Reviewing a minibinder against a Bacteroidota GIY-YIG domain-containing protein

The target is a GIY-YIG domain-containing protein from Bacteroidota, or possibly one domain of it: MKLDTVDILGQSEKFLLKAARQISKITINPLAEVSFHSSEFRNKVILKDYSDKIPQSKRPLIYIISLQTKAVLPALIRNFEEYHRTNIQRTKNVDRVNLARHNKTASKVLYVGSSTTDFRTRIKNHLGTEGIRTYSMHLCKWDNGLDYNLNISAFELIGENTEKIDRFLVEIIEQQFWEELRPVFGKKSGL

The starting binder has 64 residues: MSLEELRRRKDRLLRRLERLEAEYEAGGGNNPELRRAVIAAVREYIEAVLEVIREQVREFMRRQ

The predicted pose of the binder on its target:
């Protein structure tokens, strides 16, 4: 059997067309908006009460974590860079905090991500109040008590007839969010 | 262009693509000029789908 490169290119475009048709039938539905002051997420009792306001969903979520203003961003970045230098020099990998990539961008949007199972835990990872092994921002590990307000917006992806959405499609949609928002932290979702 | 205009454009491009696909298949699926037109229409539709998503994100950010 010989490889037909022209046919393979045509088949690839048919695959992308199928994906585009499926995406066009997905509804991006606002689910939740939650705000925290940075002092609030260091108190486990206050954080627990607020996290109960975040609904759970069986559907894929895309979420945006942003600052209310950019004013604190230079100080926040300086603190991140100082912490990152020390963090990467730890001799035991188990002691390192798995920090999200710094993208060298000046945006109010700190992070764009997706979640399919435990959104509340994912948010706690980003706040730095839950574990060190999941790649996330871990804000309170390094923000050094800076005074700022975060907004967290979540969107459900709802498939046609509420069918399960392939992870590949979720990632394409997340990429569009990432490209438009250019977050300070986190890799663009890969295909 | 507004979100509604982008959605209408996306829908028009899908209908055009479907007509071209039907014409290509009806002709036996071997007309190279129709094949090129179908491929170009696929690209246009894919781009239109992604533009709708990007405008949804922009509208969300304008409300912030």
């Amino acid at each position: 059997m010989k490889l037909d490169t022209v046919d393979i290119l045509g088949q690839s475009e048919k695959f992308l067309l199928k994906a585009a048709r499926q995406i066009s039938k997905i509804t991006i539905n606002p689910l939740a908006e939650v705000s925290f002051h940075s002092s609030e997420f260091r108190n486990k009792v206050i954080l627990k009460d607020y996290s109960d306001k975040i609904p759970q969903s069986k559907r894929p979520l895309i979420y945006i974590i942003s600052l209310q203003t950019k004013a604190v961003l230079p100080a926040l970045i300086r603190n991140f860079e100082e912490y990152h230098r020390t963090n990467i020099q730890r001799t035991k990998n188990v002691d390192r905090v798995n920090l999200a990539r710094h993208n060298k961008t000046a945006s109010k949007v700190l992070y764009v991500g997706s979640s399919t199972t435990d959104f509340r835990t994912r948010i706690k990872n980003h706040l730095g109040t839950e574990g060190i092994r999941t790649y996330s921002m871990h804000l309170c590990k390094w923000d050094n008590g800076l005074d700022y307000n975060l907004n967290i917006s979540a969107f459900e992806l709802i498939g046609e007839n509420t069918e399960k959405i392939d992870r590949f499609l979720v990632e394409i949609i997340e990429q569009q969010f990432w490209e438009e928002l250019r977050p300070v932290f986190g890799k663009k979702s890969g295909l | 262009m507004s979100l509604e205009e982008l959605r209408r454009r996306k829908d028009r491009l899908l209908r055009r693509l479907e007509r071209l696909e039907a014409e290509y298949e009806a002709g036996g699926g071997n007309n190279p000029e129709l094949r090129r037109a179908v491929i170009a229409a696929v690209r246009e539709y894919i781009e239109a789908v992604l533009e709708v998503i990007r405008e949804q994100v922009r509208e969300f950010m304008r409300r912030q």

The site on the target has a helical stretch from Glu13 to Ser24, another from Ile172 to Leu181, and strand residues including Ile28, Ile64 and Phe155. The binder's second helix runs across all three, while its first helix lies near the target's Leu17 and Arg21. All structures and binding outcomes here are predicted, and none has been measured. Each design is made from, and compared with, the best binder so far, called the template.

The first design carries p.Val57Tyr in the second helix, where valine packs against the target's Phe177, Glu180 and Leu181. Once it is in the sequence, predicted affinity is far lower. No reliable pose emerges, so the new contacts are unknown. A space that suits a small branched side chain may be too tight for a phenol ring.

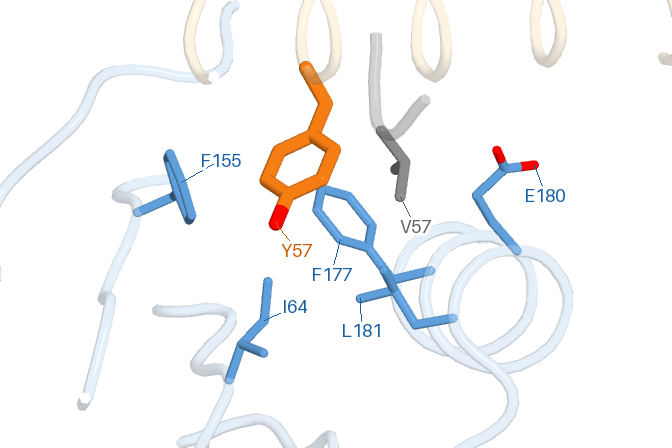
Position 57 with p.Val57Tyr, the old side chain gray, the new one orange and target residues, including Phe177, Glu180 and Leu181, blue. Here and below, any dashes link polar atoms that lie close in one sampled model; the text counts only contacts that most of the models share.

Next door, p.Arg58Tyr replaces an arginine that lies against the target's Glu180 and forms a salt bridge with it. The expectation is that this greatly weakens binding. Again the binder has no dependable placement. Tyrosine cannot supply the positive charge, which plausibly explains the loss.

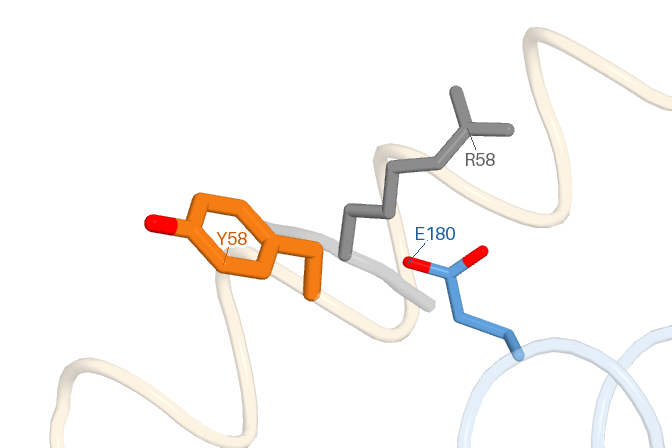
The p.Arg58Tyr substitution beside the target's Glu180.

The next design combines p.Ile46Asp and p.Ile53Tyr, both in the second helix. Ile46 touches the target's Leu16, and Ile53 its Ile28, Ile173 and Gln176. The computed call is much weaker binding than the template's, with no trustworthy pose. Burying a carboxylate against leucine and crowding in a ring could each be costly, and their effects cannot be separated.

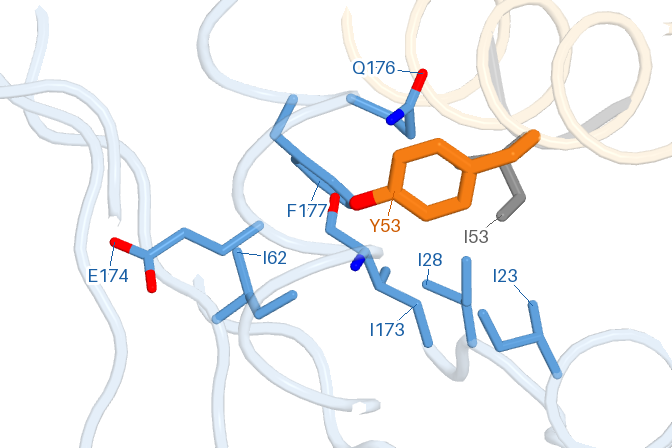
The p.Ile53Tyr variant laid onto the template's pose, near the target's Ile28, Ile173 and Gln176.

Earlier in that helix, p.Val42Ile changes a residue that rests on the target's Leu17. Checked in silico, it looks like an upgrade, and it becomes the template. Isoleucine keeps that contact and also reaches the target's Glu13. The extra carbon probably fills spare room while preserving the branched, nonpolar character.

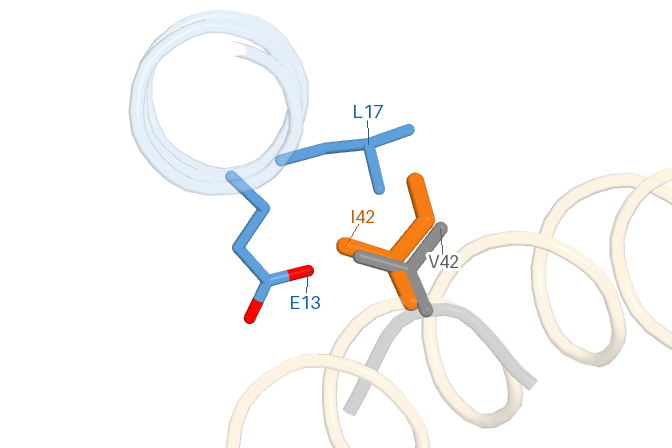
The p.Val42Ile substitution with the target's Glu13 and Leu17.

In the first helix, p.Leu14Asn comes with p.Glu18Asp. Leu14 only grazes the target's Arg21, and Glu18 has no consistent partner. With both in place, predicted binding is stronger, and the pair is carried forward. Asn14 hydrogen-bonds to that arginine and Asp18 forms a salt bridge with it, while the binder's Lys10 gains a hydrogen bond to the target's Ser24. Short, oxygen-bearing side chains seem well placed to meet the guanidinium group, though neither substitution can be credited alone.

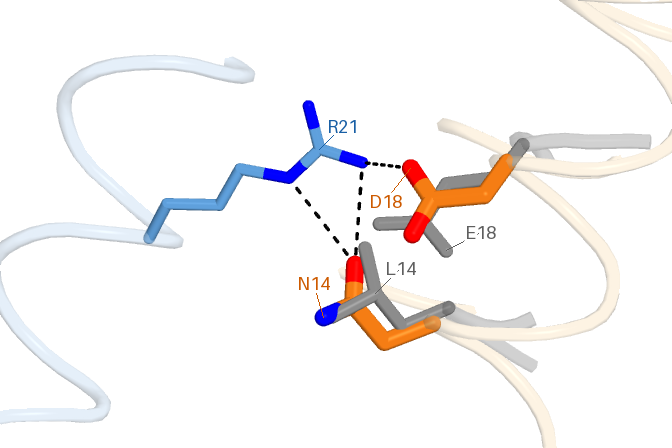
The p.Leu14Asn and p.Glu18Asp substitutions around the target's Arg21.

Another design pairs p.Leu17Gln with p.Leu50Asp. The binder's Leu17 sits against the target's own Leu17, and Leu50 against the target's Gln176. Once these are introduced, modelled affinity falls sharply, and the pose is too uncertain to read. Glutamine may spoil the nonpolar contact between leucines, or a short acid may be unsuited to position 50.

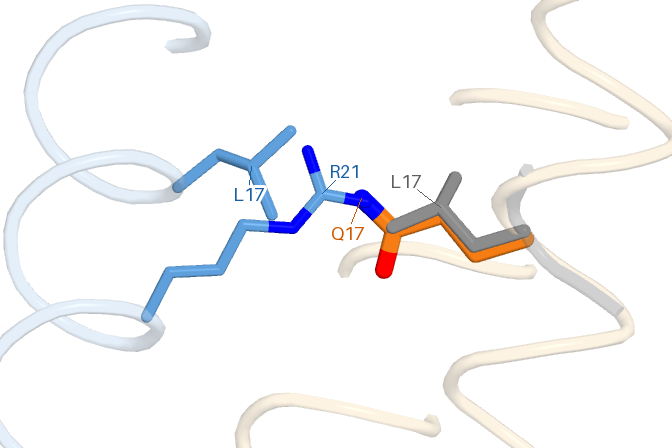
The p.Leu17Gln variant laid onto the template's pose, beside the target's Leu17 and Arg21.

In the second helix, p.Arg54Tyr removes an arginine that hydrogen-bonds to the target's Gln176 and packs against its Glu180. The prediction is that it weakens binding greatly. No convincing pose results. A flexible, positive side chain probably suits this acidic neighborhood better than a rigid, neutral ring.

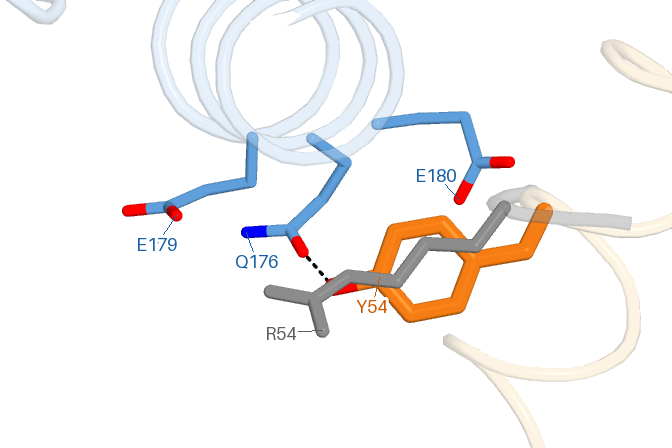
The p.Arg54Tyr substitution with the target's Gln176, Glu179 and Glu180.

The following design joins p.Arg54Tyr to p.Leu17Ile, altering that same arginine and the leucine that meets the target's Leu17. The computed verdict is binding much weakened relative to the template. Ile17 keeps the leucine contact, and Tyr54 both packs against and hydrogen-bonds to the target's Gln176. However, the binder's Glu21 loses its salt bridge to the target's Arg21, and Ile53 leaves the target's Ile173. A hydrogen bond at 54 is apparently not enough to replace arginine. Since tyrosine alone already fares poorly, little can be concluded about Ile17.

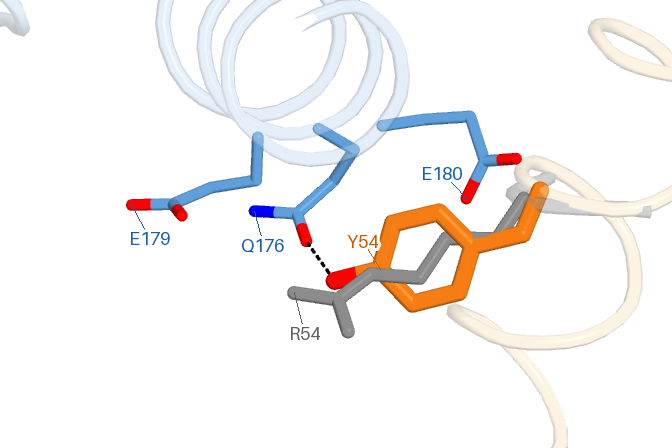
Position 54 in the paired design, showing p.Arg54Tyr near the target's Gln176, Glu179 and Glu180.

Near the start of the second helix, p.Ile39Ser replaces an isoleucine lying against the target's Glu13. In the model this comes out as an upgrade, and it joins the template. Serine hydrogen-bonds to the glutamate. A hydroxyl is likely a better neighbor for a carboxylate than a hydrocarbon is.

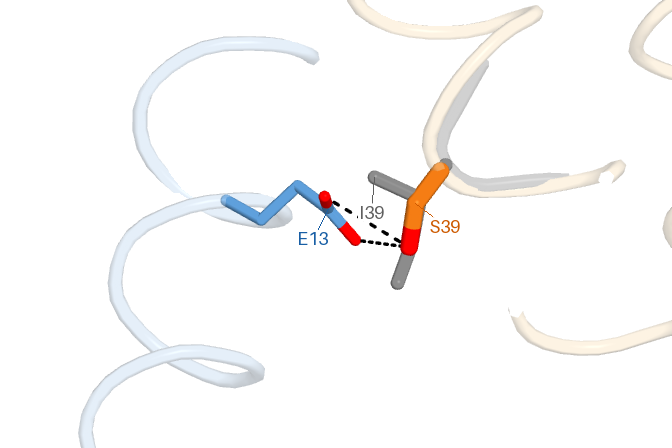
The p.Ile39Ser substitution beside the target's Glu13.

Toward the other end, p.Gln56Asn shortens a residue that just brushes the target's Ile28. With it in place, predicted binding is about the same, so the template stands. Asparagine makes equally slight contact, suggesting that this position contributes little.

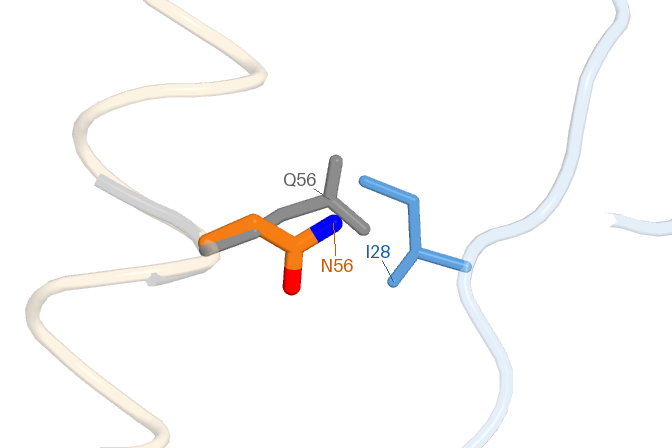
The p.Gln56Asn substitution near the target's Ile28.

With p.Leu50Phe, a ring replaces the leucine resting on the target's Gln176. Once it is in the sequence, expected affinity is essentially unchanged, and it is not adopted. Phenylalanine keeps that contact and adds the target's Ile172. The binder's Val49, Ile53 and Arg54 also pick up the target's Ser24, Phe177 and Glu180, respectively. There appears to be room here, but the contacts do not explain why filling it brings no gain.

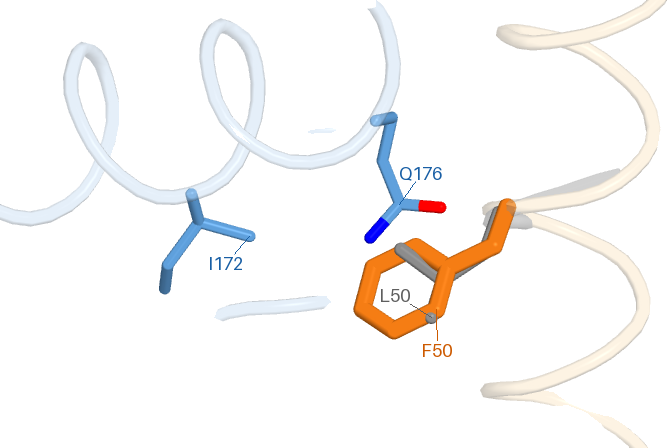
The p.Leu50Phe substitution with the target's Ile172 and Gln176.

The next design has p.Glu21Leu and p.Arg54Met. Glu21 forms a salt bridge with the target's Arg21, and Arg54 a hydrogen bond with its Gln176. The forecast is that the pair weakens binding substantially. Both interactions disappear: Leu21 scarcely reaches the target's Leu17 and Arg21, and Met54 packs against its Glu180. Given the tyrosine results, losing the arginine is a likely cause, although this design does not isolate it.

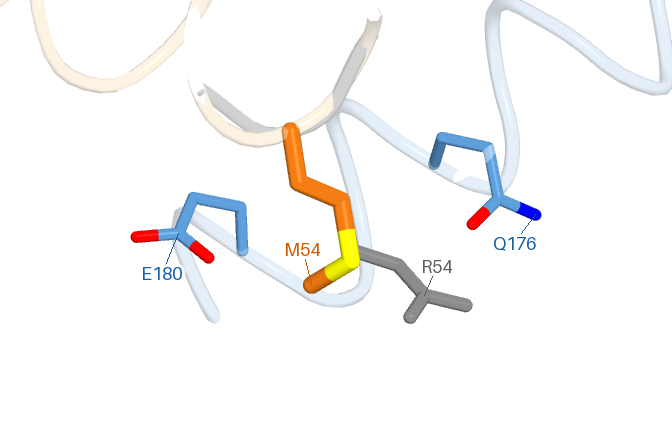
The p.Arg54Met substitution with the target's Gln176 and Glu180.

Another combines p.Leu50Lys and p.Phe60Trp. Leu50 contacts the target's Gln176, while Phe60 in this template lies on its Ile28, Pro30 and Phe155. The computed call is binding about level with the template, which is kept. Lys50 still packs against the glutamine, presumably through its carbon chain. Trp60 hydrogen-bonds to the target's Glu33 and Ser153 and packs against its Ile64, Ser153, Phe155 and Leu181. The binder's Ile53 and Arg54 gain the target's Phe177 and Glu180, respectively. The larger ring may simply trade one set of contacts for another, or the two substitutions may offset each other.

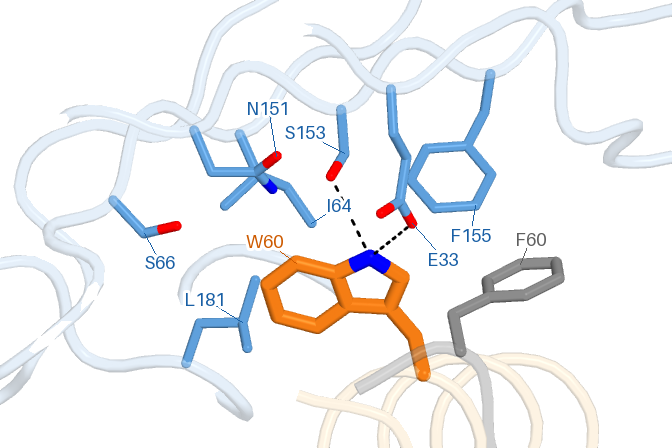
The p.Phe60Trp substitution among target residues including Glu33, Ile64, Ser153, Phe155 and Leu181.

Then p.Lys10Arg accompanies p.Leu50Phe. Lys10 hydrogen-bonds to the target's Ser24, and Leu50 meets its Gln176. Checked computationally, the pair looks like a wash and is left behind. Arg10 packs against the serine without the hydrogen bond, and Phe50 again covers the target's Ile172 and Gln176. The binder's Phe60 shifts from the target's Ile28 and Pro30 toward its Ser153. The hydrogen bond from position 10 thus seems dispensable.

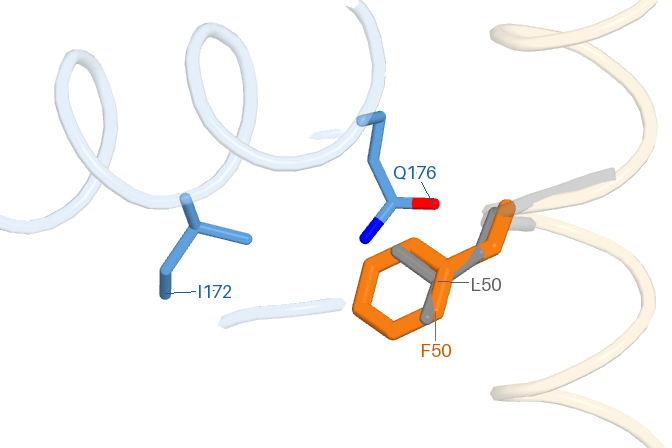
The p.Leu50Phe substitution in the design with Arg10, beside the target's Ile172 and Gln176.

In the first helix, p.Glu21Gln neutralizes the glutamate paired with the target's Arg21. With it in place, modelled binding is much like the template's, and the glutamate stays. Glutamine makes only glancing contact with the target's Leu17 and Arg21, and the binder's Ile46 gains the target's Ala20. The salt bridge may be expendable because Asn14 and Asp18 already engage that arginine.

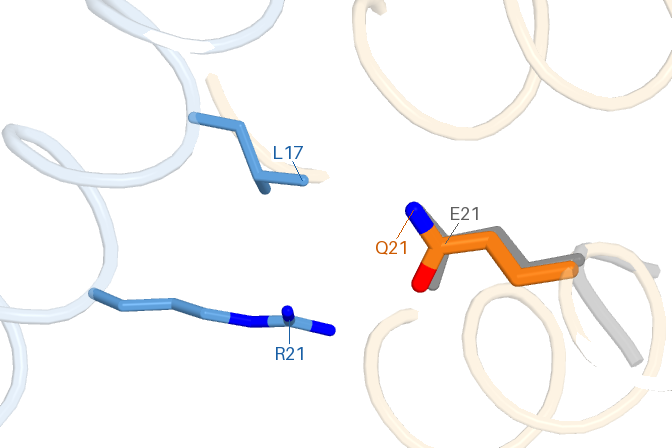
The p.Glu21Gln substitution near the target's Leu17 and Arg21.

At the same position, p.Glu21Lys reverses the charge of that salt-bridging glutamate. Once it is made, predicted affinity is about unchanged, and the template remains. Lysine sits close to the target's like-charged Arg21, and Ile46 again reaches the target's Ala20. Solvent may soften the repulsion. This tolerance points further toward position 54 as the trouble in the design with Leu21 and Met54, though leucine is untested alone.

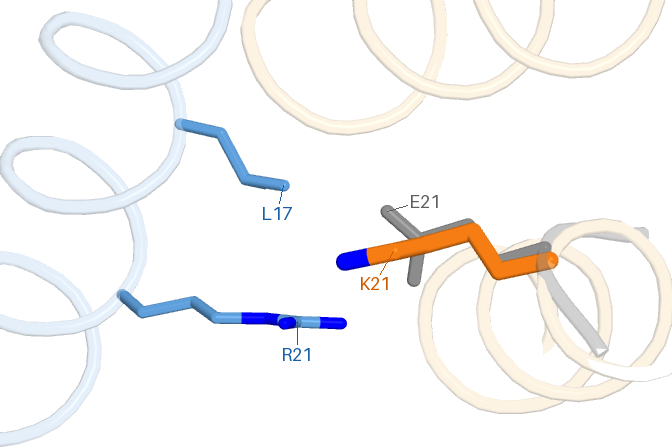
The p.Glu21Lys substitution near the target's Leu17 and Arg21.

Another pairing is p.Tyr24His with p.Leu50Phe. Tyr24, in the first helix, has no lasting target contact, and Leu50 rests on the target's Gln176. The expectation is that binding stays much the same, so neither is retained. His24 also finds no steady partner, Phe50 touches the target's Ile172 and Gln176, and Arg54 gains its Glu180. Position 24 probably lies outside the working interface.

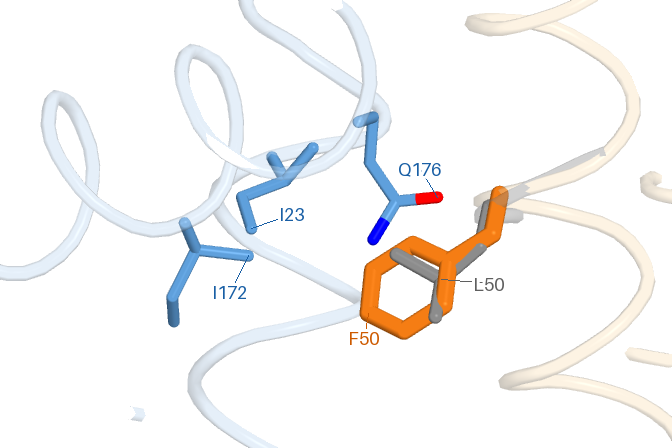
The p.Leu50Phe substitution in the design with His24, near the target's Ile23, Ile172 and Gln176.

The best design overall carries p.Leu14Asn, p.Glu18Asp, p.Ile39Ser and p.Val42Ile. It is predicted to bind far better than the starting binder, with a confidently modelled interface: MSLEELRRRKDRLNRRLDRLEAEYEAGGGNNPELRRAVSAAIREYIEAVLEVIREQVREFMRRQ

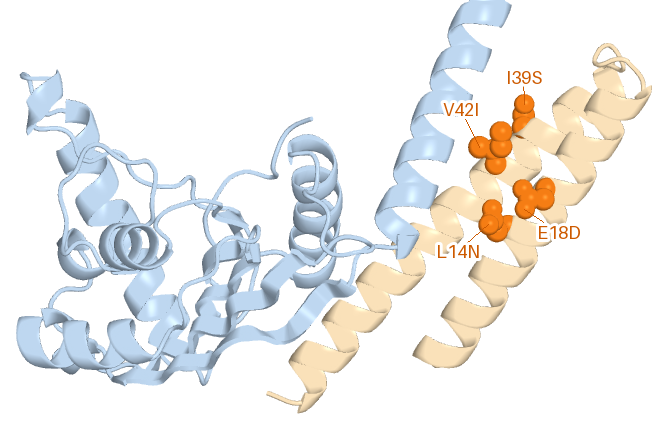
The final complex, with the target pale blue, the binder pale orange and side chains that differ from the start as orange spheres.

For this target, the predictions favor a nonpolar strip along the second helix, flanked by matched polar groups. The strip has isoleucine at 42 against the target's Glu13 and Leu17, isoleucines at 46 and 53, and compact valine at 57, with Leu17 contributing from the first helix. The binder's Tyr45, Val49 and Met61 also pack against the target but are untested. The favored polar groups are a serine at 39 for the target's Glu13, the Asn14 and Asp18 pair for its Arg21, and arginines at 54 and 58 for its Gln176 and Glu180.

The predictions argue against tyrosine at 54, 57 or 58. They also disfavor Asp46 with Tyr53, Gln17 with Asp50, and Leu21 with Met54, each tested only as a pair. There is more freedom in glutamine or lysine at 21, asparagine at 56 and phenylalanine at 50, and, within the combinations tried, in Arg10, His24, Lys50 and Trp60. None of these brings a predicted gain, even where it adds contacts.